Redesigning a nanobody against an Alteromonas AlpA family protein

The surface that this nanobody covered had three parts: a loop near the target's N-terminus, a neighbouring stretch of strand, and one face of a helix near the C-terminus. The target was an AlpA family phage regulatory protein from Alteromonas. A prediction model supplied every structure and binding outcome described here, and none was measured.

Target sequence: MTHIPHLKILRKSEVAETLGISLSGVREKTVHGLLPPFISLGPKKIGYLSHEIQAVISALSVGQGDEEIRKLISELVGKRKQYSEAITQSLFRPVGAEL

Starting nanobody: QVQLVESGGGLVQAGGSLRLSCAASGYTDDIIIIGWFRQAPGKEREGVAAMLLIFNKLLYADSVKGRFTISRDKGKNTVYLQMDSLKPEDTATYYCAALTPGNVNLANAHWGQGTQVTVSS

This is the structural model for those sequences.
């Protein structure tokens, strides 16, 4: 049974505020694989998945270093496919078939 | 709030084509999923095609794969459904729906008022 996390989008400024770093710091960490890849929501519209940012914060809070964070991010990105498949089932499931 | 307006429905012969449009307005920056659903008389609403913006993925119901194409205007908040090789069983009211952040649940979706597509034999 695949559970879809509560999907919330954080803007770059919200990520910067949460981490206590500059906007350029968010960009730099993203490019270097120390924050999850942003997603494009449209022209000049990017965001971050809140549950992925929280996972990174949790790793930092227990003193994990850059390599551990890069591994975590690889795992988080890998889970995006599972969420996509679960969303397909949720959206395209015939209503009433459960009965 | 997000407002959705569908257009492009009509009467068409089997084998024909129609292109539906869904214009989104209001607080559209938060849309994470947008797509098309349909409901025929006496039937339950079903998913047709969706765009998972947060995962850059397109989804199609098996019954429409190869015939329908969902797309988005890059410069506008408009989503299209190109419907080719239409069949009488495609006759339905077609709805545009958008999900904003939260649980992925159609009960929380923003819905348009719908546009009628009628495919005659």
């Amino acid at each position: 049974m695949t559970h879809i996390p509560h999907l919330k989008i954080l803007r770059k400024s919200e990520v910067a505020e949460t981490l206590g770093i500059s906007l350029s710091g968010v960009r730099e960490k993203t490019v270097h694989g120390l924050l999850p890849p942003f997603i494009s929501l449209g022209p000049k519209k990017i965001g971050y998945l809140s549950h992925e940012i929280q996972a990174v914060i949790s790793a930092l809070s227990v003193g994990q270093g850059d390599e551990e964070i890069r591994k975590l991010i690889s795992e988080l990105v890998g889970k995006r496919k599972q969420y996509s498949e679960a969303i397909t089932q949720s959206l395209f499931r015939p209503v009433g078939a459960e009965l | 709030q997000v407002q959705l307006v569908e257009s492009g429905g009509g009467l068409v012969q089997a084998g024909g084509s129609l292109r539906l449009s869904c214009a989104a307005s209001g607080y559209t920056d938060d849309i994470i999923i947008i797509g098309w659903f349909r409901q025929a008389p006496g039937k339950e609403r079903e998913g047709v095609a969706a765009m998972l913006l947060i995962f850059n993925k397109l989804l199609y119901a098996d019954s429409v794969k190869g015939r329908f194409t969902i797309s988005r205007d890059k410069g506008k908040n408009t989503v299209y459904l190109q419907m080719d090789s239409l069949k009488p069983e495609d006759t339905a009211t077609y709805y545009c729906a958008a999900l904003t952040p939260g649980n992925v649940n159609l009960a929380n979706a923003h819905w348009g008022q719908g546009t009628q597509v009628t495919v005659s034999s």

Residues are numbered sequentially along each chain, with no antibody numbering scheme. At the start, the binder's CDR2 lay mostly along the helix, CDR3 ran beside the N-terminal loop, and CDR1 reached all three parts. Each variant carried one edit and was compared with the template, meaning the best design up to that point.

We begin in CDR3 with P101->T, which left predicted binding about the same. The binder's proline had rested against the target's K8, and threonine did likewise. Its hydroxyl group found no steady partner, so one small side chain had simply taken over from another. The starting design remained the template.

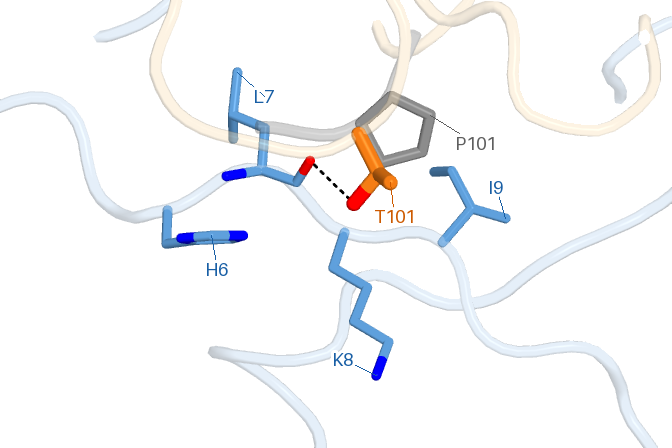
The edit P101->T beside target residues H6, L7, K8 and I9, with the old side chain in gray, the new one in orange and the target's residues in blue. Dashes in these pictures mark polar contacts in a single prediction; the discussion ignores those that don't recur across predictions.

In CDR2, L59->P made predicted binding stronger. Both leucine and proline lay against T88 and F92 on the target's helix, so the contacts alone did not explain the gain. Proline offers a compact nonpolar ring that can sit well against an aromatic side chain, and it restrains the backbone, either of which may have contributed. This variant became the template.

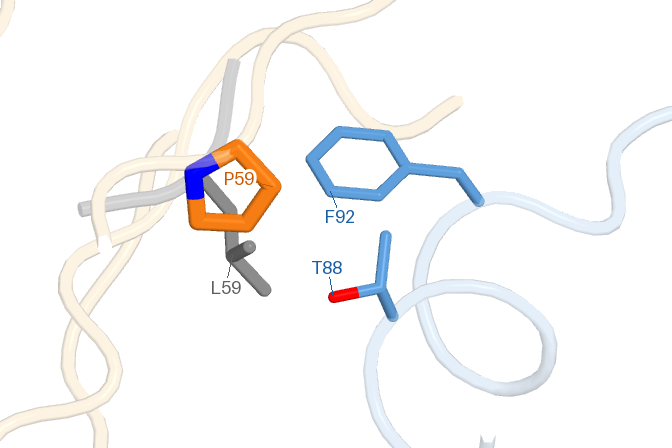
The edit L59->P with target residues T88 and F92.

With V104->G, in CDR3, the modelled interface improved. Valine had touched the target's L7 and I87, whereas glycine made no lasting contact. Elsewhere, though, the binder's I54 now met the target's I9, and its N103 met I4. Giving up a hydrophobic contact usually costs something, but here the missing side chain, or glycine's freer backbone, may have let the surrounding residues settle more comfortably. G104 joined P59 in the template.

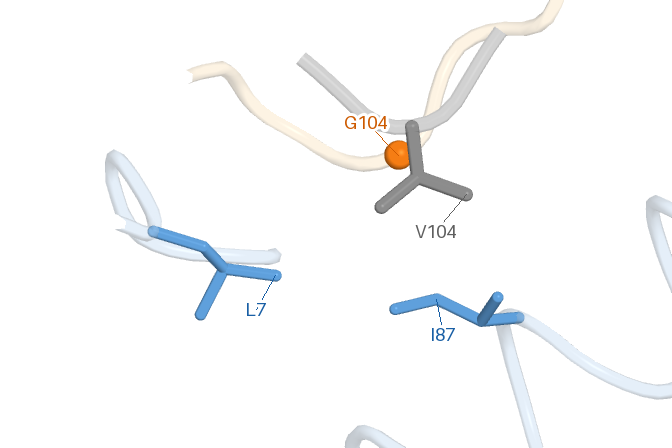
The edit V104->G with target residues L7 and I87.

The edit P101->N gave a design more likely to bind, by the model. Where proline had only leaned on the target's K8, asparagine kept that contact, lay against H6 as well and made a hydrogen bond to it. An amide can donate or accept a hydrogen bond, which makes it a plausible partner for histidine. Farther away, the binder's framework residue G47 gained a backbone-to-backbone hydrogen bond with the target's L91. N101 was carried forward, so the template now held P59, N101 and G104.

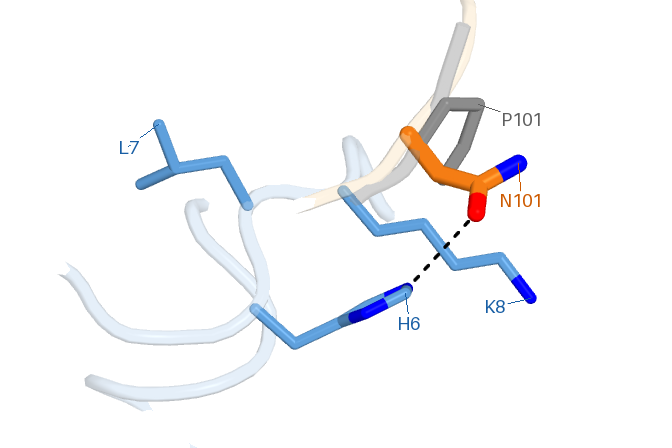
The edit P101->N with target residues H6, L7 and K8.

Back in CDR2, P59->V produced no clear change in predicted binding. Valine covered the target's T88 and F92 just as proline had. The binder's G47 lost its hydrogen bond, while its I54 picked up the target's I39 and its K76 reached G42 and P43. Since valine did about as well, a compact nonpolar side chain seemed to matter more here than proline's ring in particular. The template kept P59.

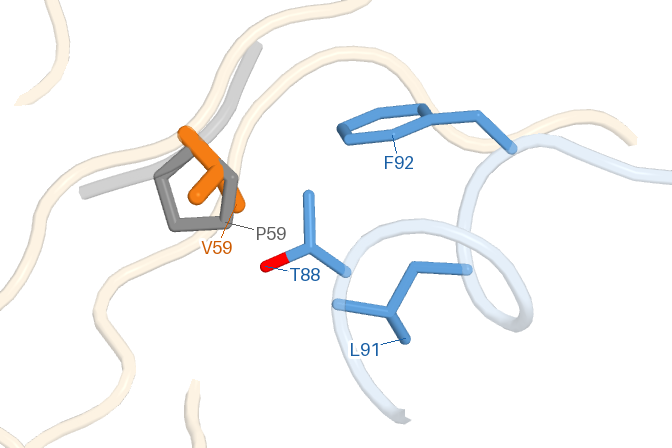
The edit P59->V with target residues T88, L91 and F92.

By the model, the CDR3 edit N103->D neither helped nor hurt. Aspartate has nearly the shape of asparagine and sat against the target's I4 in the same way, with no salt bridge for its new charge. The binder's G47 again let go of the target's L91, which suggested that this hydrogen bond was dispensable. N103 stayed.

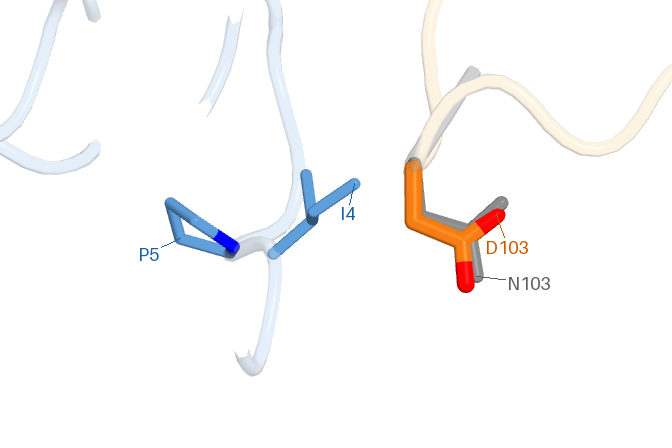
The edit N103->D with target residues I4 and P5.

In CDR1, I32->V made predicted binding much weaker. Isoleucine had been seated on the target's L7, but valine, a single carbon smaller, only grazed I9. The binder's N101 traded its hydrogen bond to H6 for one to the backbone of I9, its I33 came off I87, and its I54 came off L49. The extra reach of isoleucine probably helped hold this hydrophobic cluster in register, and the template retained it.

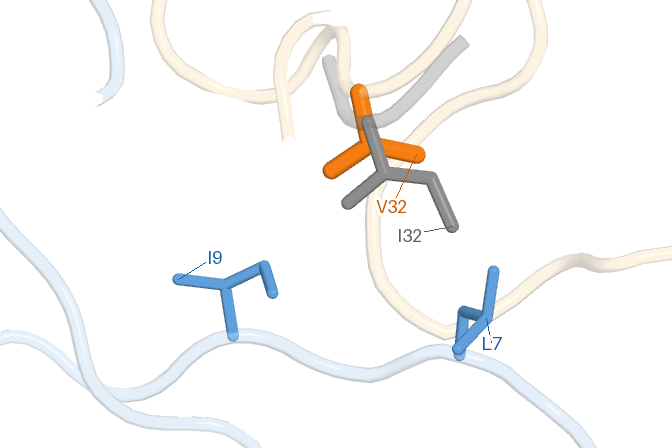
The edit I32->V with target residues L7 and I9.

The CDR2 edit I54->M was expected to hurt. Isoleucine had bridged the target's L7, I9 and L49, and methionine kept only L49. The binder's I33 and F55 both lost touch with the target's I87 too. Methionine is also hydrophobic, but it is long and flexible, and the site apparently preferred a branched shape that could meet several neighbours at once. The edit was dropped.

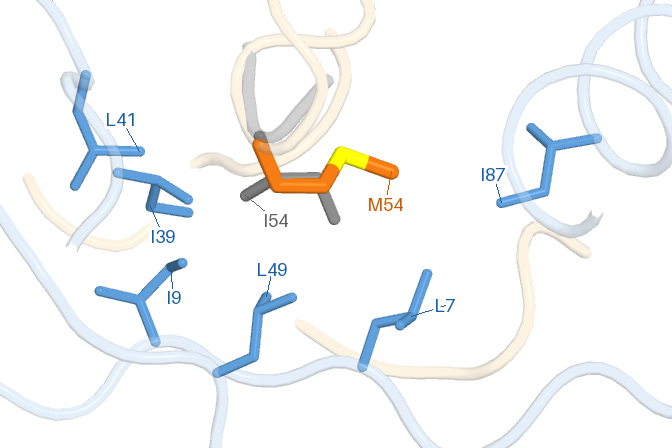
The edit I54->M with target residues L7, I9, I39, L41, L49 and I87.

With N101->G in CDR3, the modelled interface deteriorated. Lacking a side chain, glycine gave up the hydrogen bond to the target's H6 and the contact with K8, and merely brushed H6 and L7. A new contact between the binder's K74 and the target's P43 did not make up for this. The result supported the idea that the asparagine side chain was doing useful work, and N101 remained.

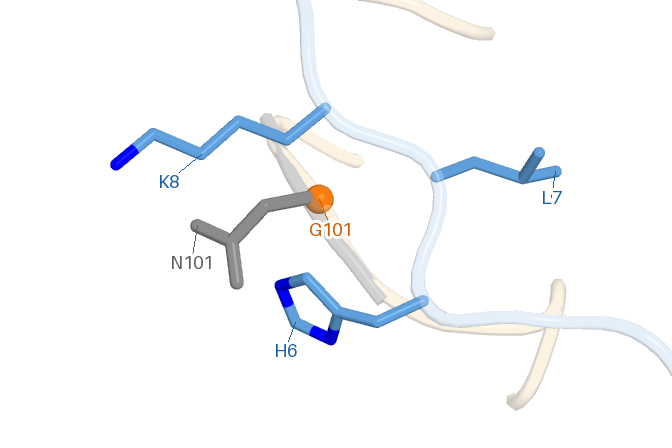
The edit N101->G with target residues H6, L7 and K8.

Predicted binding held level after D29->E in CDR1. Aspartate had formed a salt bridge with K45 on the target's strand, and the longer glutamate preserved it while adding a hydrogen bond from its own backbone to the target's R11. Lysine is flexible and could presumably accommodate an acid of either length. With no clear advantage, the template kept D29.

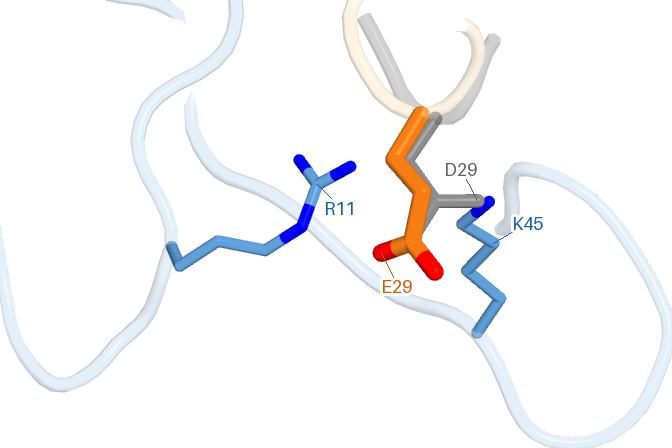
The edit D29->E with target residues R11 and K45.

The CDR3 edit N101->L left the design far less likely to bind, by the model. Leucine is close to asparagine in size, but its side chain cannot make hydrogen bonds. It left the target's H6 and K8 for I9 and R11, and the whole binder shifted. The binder's D29 lost its salt bridge, I33 parted from the target's I87, and G47 lost its bond to L91, against a new hydrogen bond from the binder's K57 to S84. The leucine may have been drawn to a greasier spot at the expense of the wider fit. It was not kept.

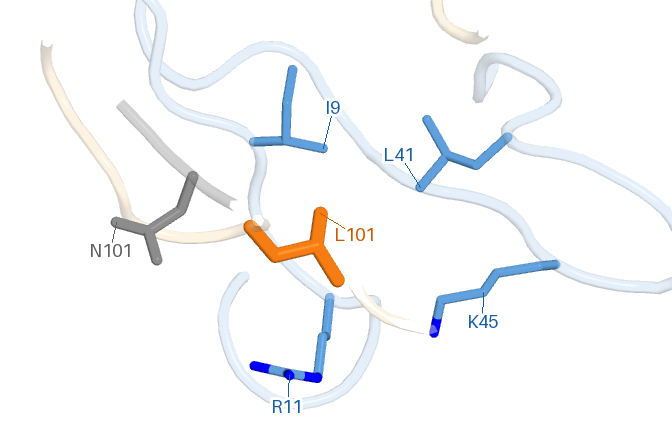
The edit N101->L with target residues I9, R11, L41 and K45, the old binder laid onto the new pose.

Also in CDR3, N103->P was expected to hurt badly. Asparagine had rested on the target's I4, whereas proline made only glancing contact with I4, P5, L7 and I87. The binder's N101 lost its hold on H6, hydrogen bond included, and the G47 bond went too. Aspartate had been tolerated here, so the likely trouble was proline's constrained backbone, which could have bent the loop away from its partners. The template was unchanged.

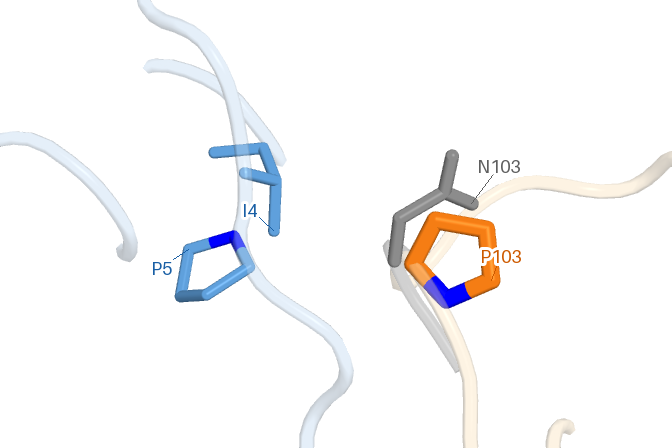
The edit N103->P with target residues I4 and P5.

In CDR1, D29->Q left the design about as likely to bind, by the model. Neutral glutamine gave up the salt bridge with the target's K45 and, like glutamate, made a hydrogen bond from its backbone to R11. The binder's G47 bond was also absent. Either the salt bridge contributed little, as is common for exposed charge pairs, or the new bond offset its loss. D29 stayed in place.

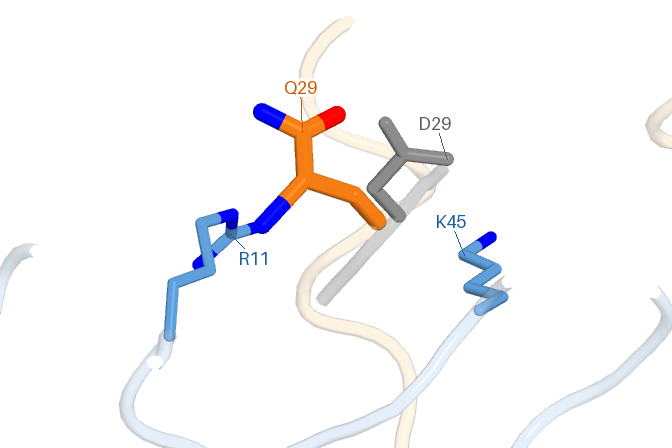
The edit D29->Q with target residues R11 and K45.

The modelled interface was just about as good after N101->H in CDR3. Histidine reproduced what asparagine had done, hydrogen bonding to the target's H6 and lying against H6 and K8. The two side chains carry polar atoms at a similar distance from the backbone, which probably explained why they were interchangeable. The template kept asparagine.

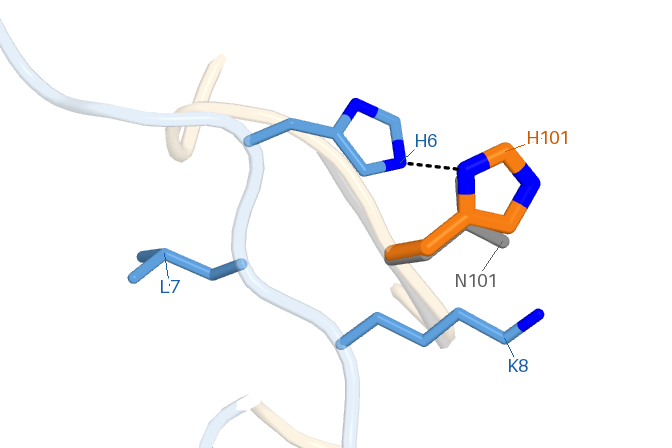
The edit N101->H with target residues H6, L7 and K8.

One position along CDR3, G102->N weakened predicted binding sharply. Glycine had made a backbone-to-backbone hydrogen bond with the target's L7, while asparagine lost it and scarcely reached K8. The binder moved, its D29 salt bridge to K45 gave way to a backbone hydrogen bond, and its I33 and G47 lost their partners. New contacts from the binder's L52 to L91 and from its I54 to L41 did not compensate. Such a close approach of two backbones probably needed glycine's small size or unusual flexibility, and G102 was retained.

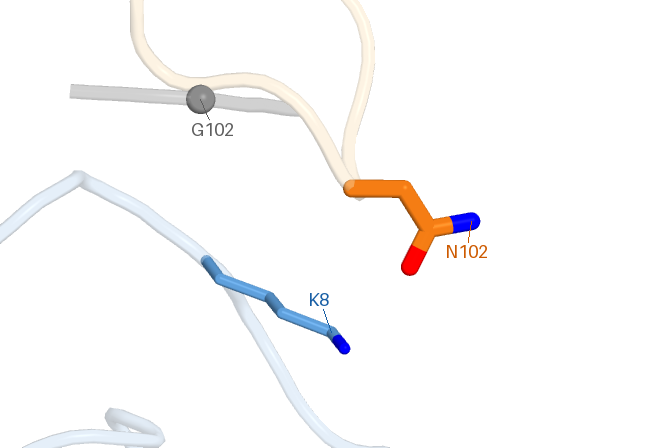
The edit G102->N with target residue K8, the old binder laid onto the new pose.

With N101->T in CDR3, the modelled interface deteriorated greatly. Threonine left the target's H6 and K8 for I9, and the binder changed position, losing the D29 salt bridge, the I33 contact with I87 and the G47 bond. Threonine had been a neutral edit in the starting design, but there it had replaced a proline with no hydrogen bond to lose, and the surrounding residues were different. Being polar was apparently not enough, perhaps because its short, branched side chain could not reach H6. The template stood.

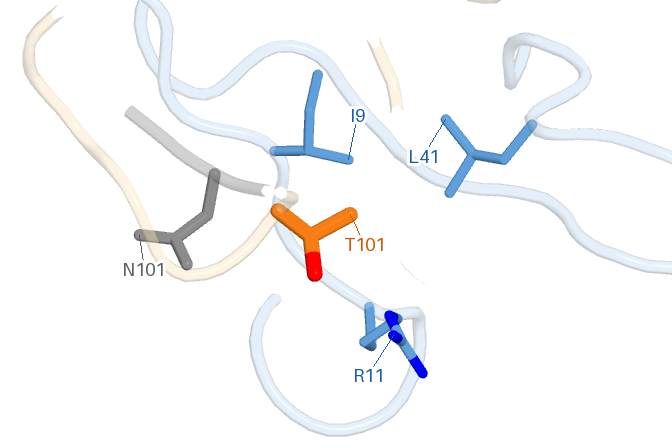
The edit N101->T with target residues I9, R11 and L41, the old binder laid onto the new pose.

The best design overall therefore combined L59->P, V104->G and P101->N. Its predicted binding was much stronger than that of the starting nanobody, and the model was confident in its interface.

Final nanobody: QVQLVESGGGLVQAGGSLRLSCAASGYTDDIIIIGWFRQAPGKEREGVAAMLLIFNKLPYADSVKGRFTISRDKGKNTVYLQMDSLKPEDTATYYCAALTNGNGNLANAHWGQGTQVTVSS

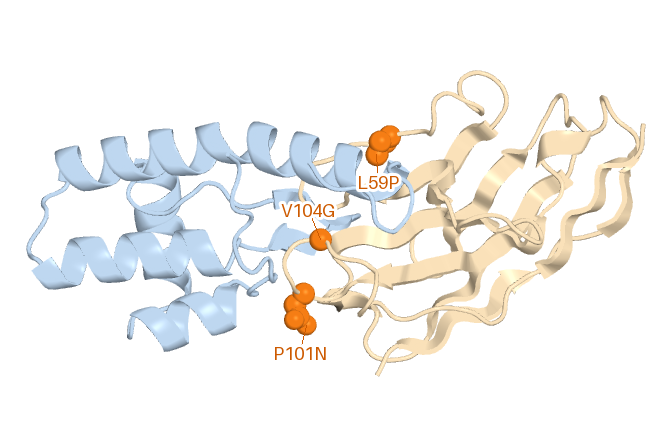
The whole final complex, with the target in pale blue, the binder in pale orange and the side chains that differ from the start as orange spheres.

So what did this target want from a binder? The predictions favored a closely fitted hydrophobic centre, with isoleucine at binder positions 32 and 54 against the target's L7, I9 and L49. Even the conservative swaps to valine at 32 and methionine at 54 were expected to hurt. Along the target's helix, they favored compact proline or valine at binder position 59, facing T88 and F92. The binder's I33, F37, L52, F55, A61 and L106 covered more of that helix, and its R72 bonded to the backbone of the target's L41, though none of these was tested by an edit.

Beside the N-terminal loop, the predictions favored asparagine or histidine at binder position 101 to hydrogen bond with the target's H6, glycine at 102 to pair with the backbone of L7, and glycine over valine at 104. There was room for choice at 103, which accepted asparagine or aspartate, and at 29, which accepted either acid or glutamine. The things to avoid, by the model, were glycine, leucine or threonine in place of N101, a side chain such as asparagine at 102, and proline at 103.